# Editing a minibinder against a WYL domain-containing protein

The target was a WYL domain-containing protein from Sphingomonadales.

Target sequence: MQQSPPDRRQTVETLSRAIAEWRMVNTTYNGEEMTLAPHQLFLRHDAMFVGAFNPGKNWRGPDDYRLSFFNLAGLGEVQIQTRGFRPLADYDGALPRPEDRSLFTLEPA

Starting binder: NEKEYKELNKLLNKFGRKPSKEDSPLAREYLKKAADIMIELEDAQKEYSRLRKEVGKKEEEKLEKANLKKLIKILNDNEDLVDEYAEKKKKQ

Predicted complex (target, then binder):
Amino acid sequence: MQQSPPDRRQTVETLSRAIAEWRMVNTTYNGEEMTLAPHQLFLRHDAMFVGAFNPGKNWRGPDDYRLSFFNLAGLGEVQIQTRGFRPLADYDGALPRPEDRSLFTLEPA
Amino acid sequence: NEKEYKELNKLLNKFGRKPSKEDSPLAREYLKKAADIMIELEDAQKEYSRLRKEVGKKEEEKLEKANLKKLIKILNDNEDLVDEYAEKKKKQ
């Protein structure tokens, strides 16, 4: 019996928990390690994406903070952290494109 | 397709609401089941994407309606998940 990592269900479950609890996650995306503040899961056509704030990006300042969008298929193992986050101040649950369908999201503040 | 789209959005909005900030066995069970539902929705979209490549425009509209009804059925078959979680949480 061959096991295929990473487990899609485990990834979705872990991200959903991090969104609900406002917890950071540690993961890789296409091989690059990052720590993310996940805000939303959505479907774009036939693929699931997470919208997440990446504090490791070179932001000019807080007014320029925005979500980045990651295809779950490109994520390595997702590890929920004890470090928490506050949702972005202007987060309203909006999706990047009109065809996107929300699956799971933070309640806006 | 407008009717189906509106119903799907209503069900997705109810499904996707954040259940609780607490880390509890009840919350973990809810999120485990919610993850299974999200995977089922994604799989339905993958099958729809595959099938739509094979049909003409008029048949694509029928396929889209059938797919919307499938997504609605997935959410309806699990509609009580959110309600049951809310009821169990009141009794904590």
């Amino acid at each position: 019996m061959q096991q295929s990592p990473p487990d899609r269900r485990q990834t979705v479950e872990t991200l959903s928990r991090a969104i609900a609890e406002w917890r950071m996650v540690n993961t890789t995306y296409n091989g690059e390690e990052m720590t993310l503040a996940p805000h939303q899961l959505f479907l774009r056509h036939d693929a699931m994406f997470v919208g997440a704030f990446n504090p490791g990006k070179n932001w000019r300042g807080p007014d320029d903070y925005r979500l980045s969008f990651f295809n779950l298929a490109g994520l390595g193992e997702v590890q929920i952290q004890t470090r928490g986050f506050r949702p972005l101040a202007d987060y309203d649950g909006a999706l990047p494109r009109p065809e996107d369908r929300s699956l799971f999201t933070l309640e806006p503040a | 397709n407008e009717k189906e789209y509106k119903e799907l959005n209503k069900l997705l909005n109810k499904f996707g609401r954040k259940p609780s900030k607490e880390d509890s066995p009840l919350a973990r069970e809810y999120l485990k089941k919610a993850a299974d539902i999200m995977i089922e929705l994604e799989d339905a979209q993958k099958e729809y994407s595959r099938l739509r490549k094979e049909v003409g425009k008029k048949e694509e509209e029928k396929l889209e309606k059938a797919n919307l009804k499938k997504l609605i059925k997935i959410l309806n078959d699990n509609e009580d998940l959110v309600d049951e979680y809310a009821e169990k949480k009141k009794k904590q």

All structures and binding effects here were computed, and none was measured.

## 1. K18A/A27K/I39V/E59D

In the starting design, the first template, loop residue Lys18 touched target Glu107, and Ile39 in helix 2 met target Arg8 and Val12. Ala27 and Glu59 had no steady contact. The mutant was predicted to bind about as before and was not kept. Ala18 reached target Ala20 and Phe104 and formed a backbone hydrogen bond with Thr105, while Val39 preserved the old contacts.

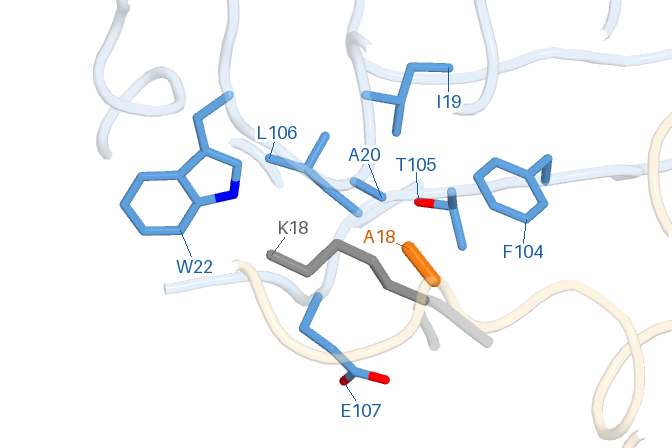
K18A is shown near target Ala20, Phe104 and Thr105, with the old side chain gray, the new one orange and the target blue. Only one of the repeated predictions is pictured each time, with dashes for its possible hydrogen bonds; only those that persist from model to model count as bonds in the text.

## 2. L12H/K21N/A35L/M38Q

Binder Leu12 touched target Arg101, and Lys21 touched Trp22. In helix 2, Ala35 faced target Val12 and Glu13, and Met38 lay among Val12, Leu41, Leu103 and Phe104. The predicted outcome was a large loss of binding. No reliable pose emerged. Crowding at 35 and a polar amide in Met38's hydrophobic pocket were plausible causes.

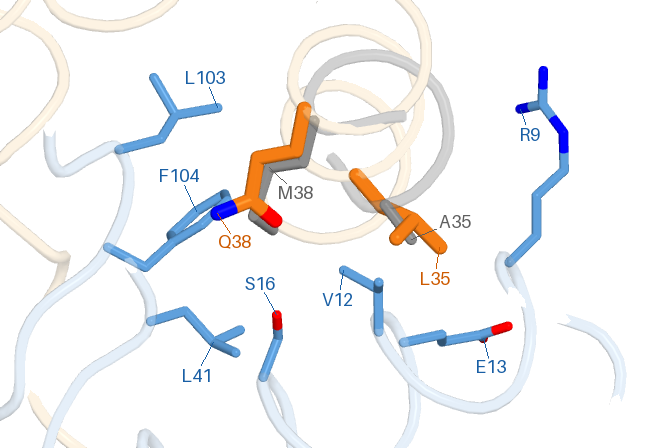
M38Q and A35L are shown with target Val12, Glu13, Leu41, Leu103 and Phe104.

## 3. K21R/S49E/E54K

Binder Lys21 rested on target Trp22, Ser49 hydrogen-bonded to target Asp46, and Glu54 made no lasting contact. This mutant was predicted to bind more tightly and became the template. Arg21 stayed on Trp22, where a flat, charged guanidinium may suit the aromatic ring. Glu49 lay against target His45 and Asp46. No edit could be credited alone.

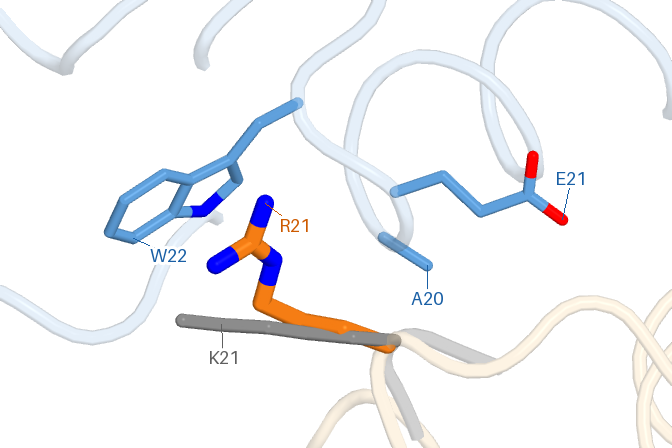
K21R is shown with target Ala20, Glu21 and Trp22.

## 4. L8I/D23E/I39L

Binder Leu8 touched target Arg101, Asp23 sat near the like-charged target Glu21, and Ile39 covered target Arg8, Arg9 and Val12. The modelled hold was neither firmer nor looser, so the template stayed. Ile8 lost its contact and Leu39 left Val12, while Glu23 gained a salt bridge to target Arg23. These small changes may have cancelled.

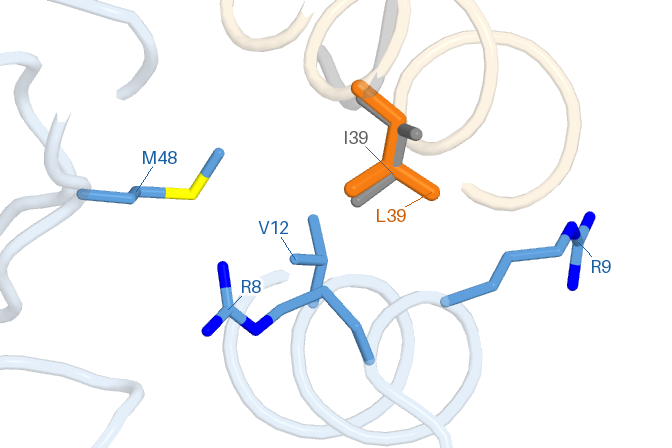
I39L is shown with target Arg8, Arg9 and Val12.

## 5. K18A/E79M

Binder Lys18 now touched target Ala20, Phe104 and Glu107, whereas Glu79 in helix 3 had no steady partner. With these edits the binder was expected to outbind the template, and it replaced it. Ala18 again bonded to the backbone of target Thr105, and binder Arg17 gained a salt bridge to Glu107. Met79 made no contact. Since K18A had also appeared in the neutral first mutant, any benefit from it probably depended on context.

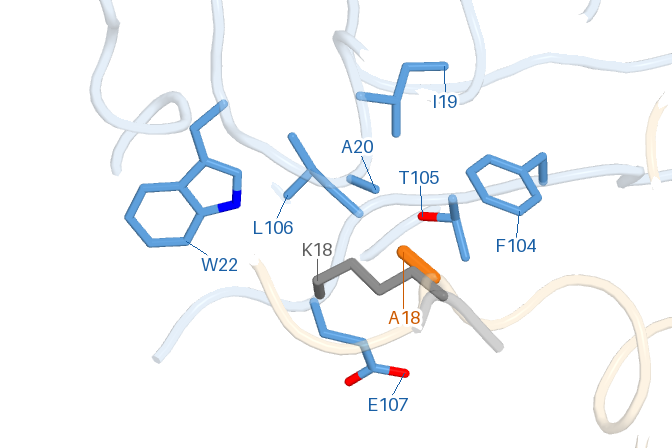
K18A is shown with target Ala20, Phe104, Thr105 and Glu107.

## 6. L8A/R28Q/I39P

Binder Leu8 grazed target Arg101, Arg28 lay against the like-charged target Arg17, and Ile39 met target Arg8, Arg9 and Val12. The mutant was predicted to bind far less avidly. Its placement was uncertain. Valine and leucine had been tolerated at 39, but proline lacks a backbone amide hydrogen and may have disrupted helix 2.

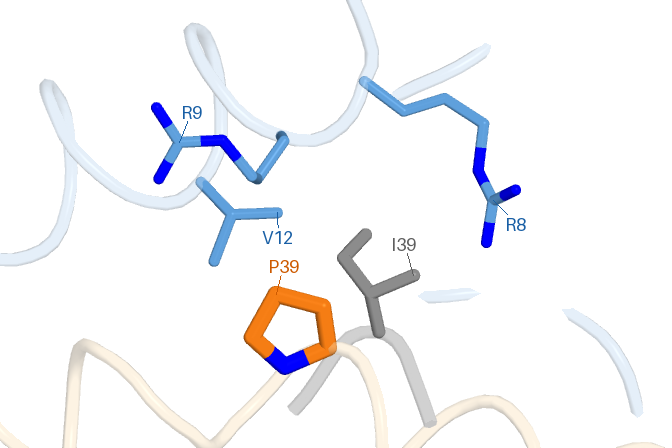
I39P, laid onto the earlier pose, is shown with target Arg8, Arg9 and Val12.

## 7. L12F/R28Q

Leu12 in helix 1 brushed target Arg101, Ser102 and Leu103, and binder Arg28 adjoined target Arg17. The computed outcome was a loss of binding. Phe12 pressed against Arg101 and Leu103, and Gln28 hydrogen-bonded to target Glu21. These favorable-looking contacts did not explain the loss.

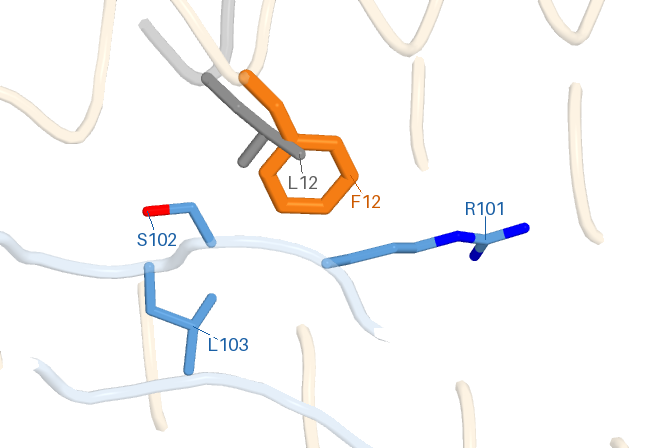
L12F is shown with target Arg101, Ser102 and Leu103.

## 8. A18S/D23E/A35W/D36Y

In the binder's loop, Ala18 met target Ala20, Phe104 and Thr105, and Asp23 touched Glu21. Ala35 faced target Val12 and Glu13, and Asp36 paired with Arg9. The mutant was predicted to bind much less tightly. Ser18 lost the backbone bond, Tyr36 lost the salt bridge, and Trp35 reached target Arg9. Its bulk may have pushed the helices apart.

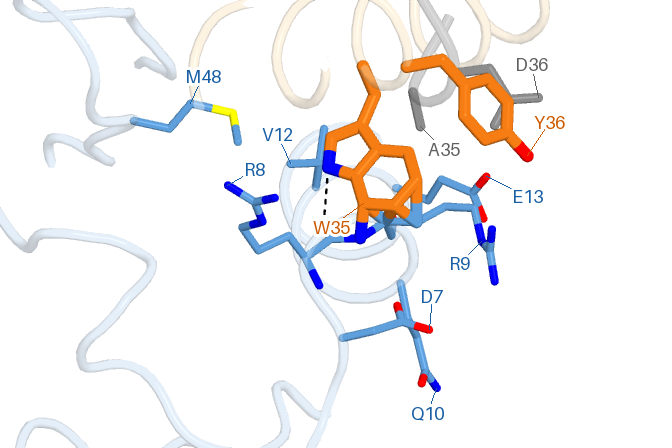
A35W and D36Y are shown with target Arg9, Val12 and Glu13.

## 9. L31N/A35Y/K46Y

Binder Leu31 lay across target Ser16, Arg17 and Phe104, Ala35 met Val12 and Glu13, and Lys46 bonded to the backbone of target Asp46. The predicted hold was far looser. No dependable pose was found. A polar residue at 31 and another large one at 35 probably fitted poorly in this closely packed region.

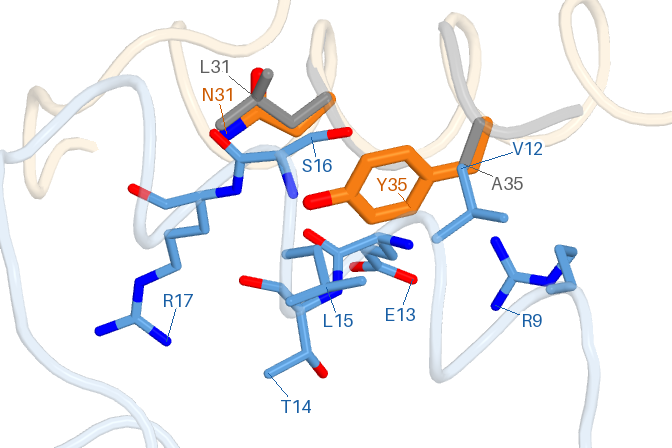
A35Y and L31N, laid onto the earlier pose, are shown with target Val12, Glu13, Ser16 and Arg17.

## 10. P19D/L31A/L41V/Q45L

Binder Pro19 touched target Ala20 and Phe104, and Leu31 touched Ser16, Arg17 and Phe104. Binder Leu41 skimmed target Leu43 and Leu103, and Gln45 met His45. This mutant was expected to fall far short of the template. Val41 changed little and Leu45 shifted to target Leu43 and Asp46. Neither Asp19 nor Ala31 reached Phe104, suggesting that their cover of this ring mattered.

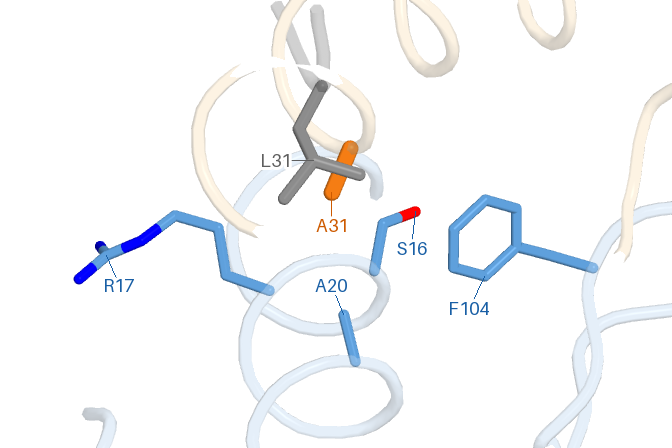
L31A is shown with target Ser16, Arg17, Ala20 and Phe104.

## 11. I37V/L81F/K88L/K89I

Binder Ile37 in helix 2 and Leu81, Lys88 and Lys89 in helix 3 all lacked steady target contacts. The mutant was predicted to bind more avidly and became the template. The new residues also stayed clear of the target. Binder Met38 regained target Leu41, but several loop contacts lapsed, including Ala18's backbone bond. The contacts did not explain the gain, which may have reflected packing within the binder.

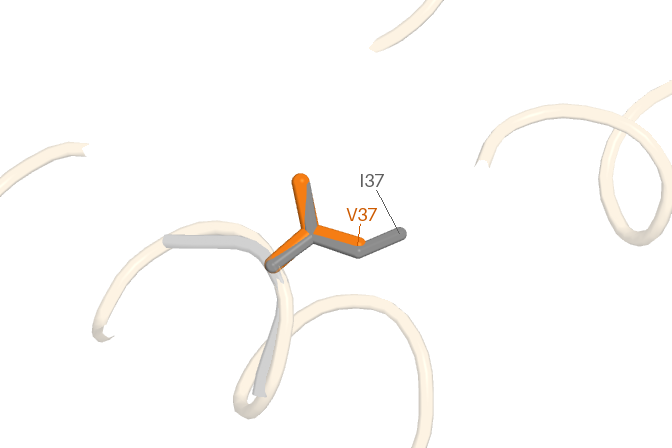
I37V is shown, with no target residue near enough to draw.

## 12. F15Y/R21N/A35S/K46I

Binder Phe15 grazed target Leu103, Arg21 rested on Trp22, Ala35 met Val12 and Glu13, and Lys46 bonded to the Asp46 backbone. The predicted result was weaker binding. Tyr15 behaved as before, but Asn21 left Trp22, Ser35 left Val12, and Ile46 lost the hydrogen bond. Any of these could have contributed.

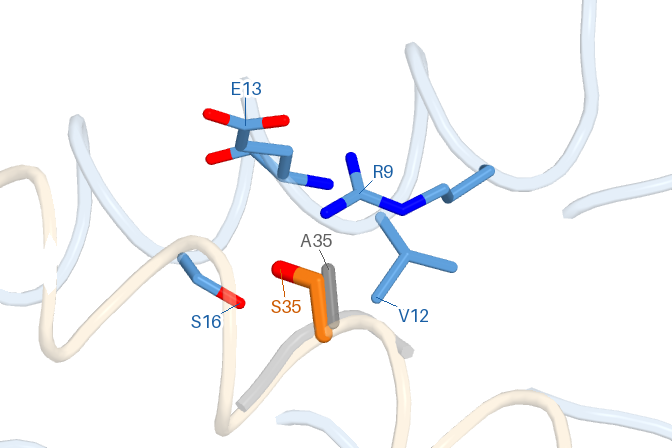
A35S is shown with target Arg9, Val12, Glu13 and Ser16.

## 13. L31Y/A35W/D36E/E42L

Binder Leu31 covered target Ser16, Arg17 and Phe104, Ala35 faced Val12 and Glu13, and Asp36 paired with Arg9. Glu42 paired with target Arg8, touched Leu43 and bonded to the Met48 backbone. The mutant was computed to bind far less tightly. Tyr31 kept Phe104, and Leu42 made only packing contacts. Even the still acidic Glu36 lost Arg9, perhaps because Trp35 intruded there.

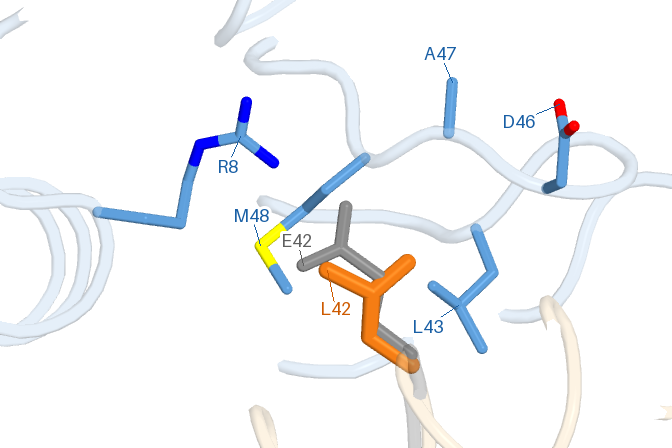
E42L is shown with target Arg8, Leu43, Ala47 and Met48.

## 14. A18Y/S20M/L41Y/E49D

Binder Ala18 touched target Ala20 and Phe104, and Glu49 touched His45 and Asp46. Binder Ser20 brushed target Ala20 and Glu21, and Leu41 brushed Leu43 and Leu103. The modelled hold was looser. Tyr18 and Met20 found no new partners, although Tyr41 made fuller contact. Asp49 bonded to the backbone of target Asp46 but left His45 and brought like charges together, a possible cost.

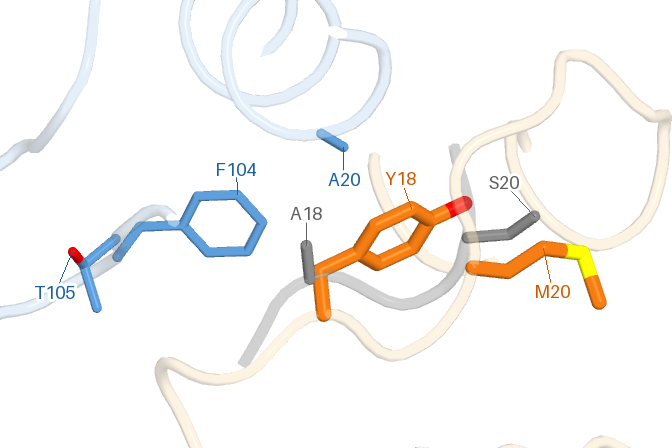
A18Y and S20M are shown with target Ala20, Phe104 and Thr105.

## 15. R28E/K32A/M38D/E49Y

Binder Arg28 lay near target Arg17, Lys32 met Arg9 and Glu13, Met38 filled its hydrophobic pocket, and Glu49 touched His45 and Asp46. The mutant was expected to underperform the template badly. Tyr49 kept its partners, Glu28 only grazed target Glu13, and Ala32 left it. Asp38 lost target Leu41 and Phe104, and its charge in a nonpolar site was the likeliest cause.

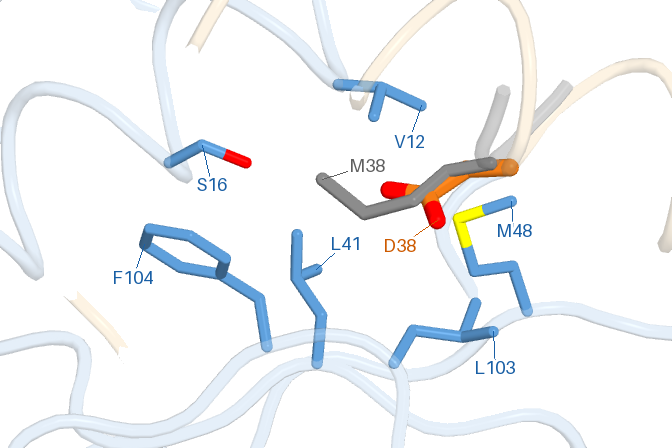
M38D is shown with target Val12, Leu41, Leu103 and Phe104.

## 16. R17D/K32F

Binder Arg17 paired with target Glu107, while Lys32 touched target Glu13 and made a backbone hydrogen bond to Arg9. The mutant was predicted to bind far less avidly. It adopted a different pose, with Asp17 at target Ser102 and Phe32 against Arg9, Val12 and Glu13. Removing positive charges from beside target glutamates may have unsettled the original arrangement.

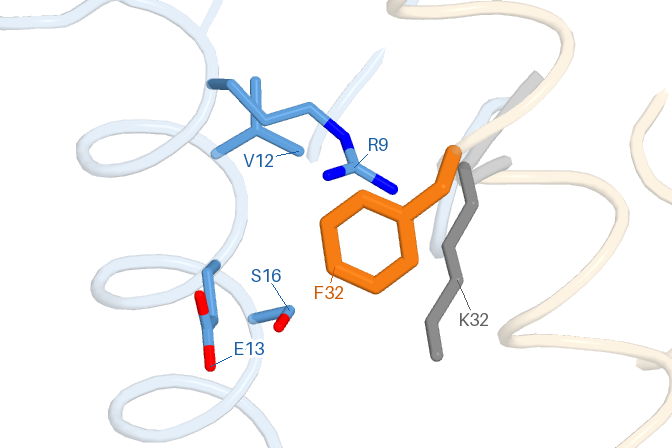
K32F is shown with target Arg9, Val12 and Glu13, the old binder laid onto the new pose.

## 17. R17L/P19T/E22K

In the binder's loop, Arg17 paired with target Glu107, Pro19 lightly touched Ala20 and Phe104, and Glu22 skimmed Glu21. The prediction showed no real change in binding, and the template stayed. Leu17 rested against Glu107, Lys22 still skimmed Glu21, Thr19 lost contact, and Ala18 recovered its backbone bond. The salt bridge at 17 thus seemed dispensable here.

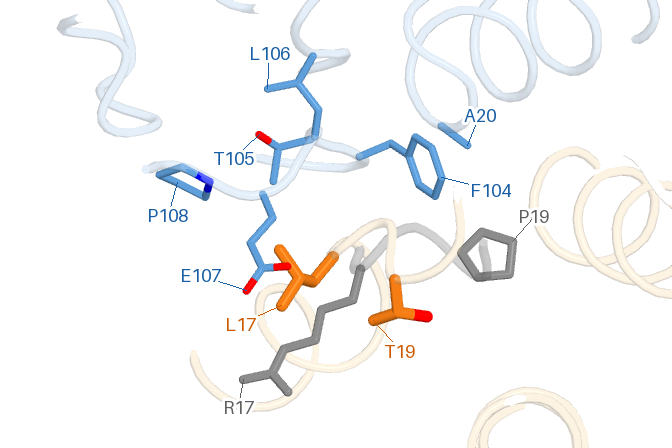
R17L and P19T are shown with target Ala20, Phe104 and Glu107.

## The final design

The best design was mutant 11, carrying K18A/K21R/I37V/S49E/E54K/E79M/L81F/K88L/K89I. It was predicted to bind far better than the start, with a confidently modelled interface.

Final binder: NEKEYKELNKLLNKFGRAPSREDSPLAREYLKKAADVMIELEDAQKEYERLRKKVGKKEEEKLEKANLKKLIKILNDNMDFVDEYAELIKKQ

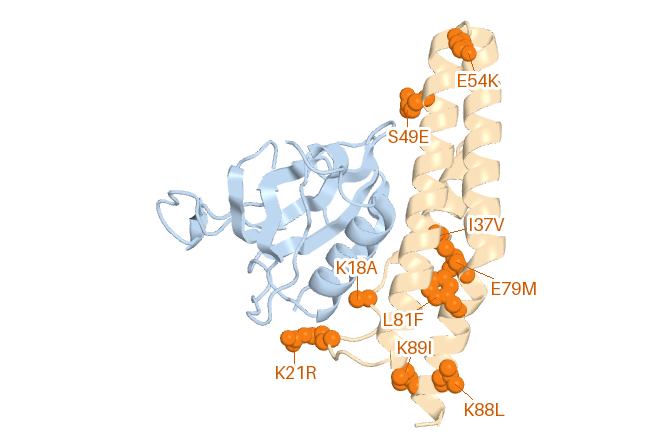
The final complex is shown with the target pale blue, the binder pale orange and the changed side chains as orange spheres.

## What this target wants

Because edits came in groups, these preferences were inferred. The predictions favored an intact helix 2 with a nonpolar center: leucine at 31 against target Phe104, alanine at 35 against Val12, methionine at 38 in the hydrophobic pocket, and an aliphatic residue at 39. Around it, they favored binder Asp36, Glu42 and Asp43 facing target Arg9 and Arg8, with Lys32 beside target Glu13 and Lys46 and Glu49 near target Asp46.

Outside that helix, they favored keeping binder Gly16's backbone bond to target Thr105, with alanine at 18 and arginine at 21 on target Trp22. Other loop positions tolerated some change, and edits away from the interface could also improve predicted binding.

The predictions disfavored mutants with anything larger than alanine at 35, polar or charged residues at 38, replacements for Leu31, proline in helix 2, or lost salt bridges to target Arg8 and Arg9.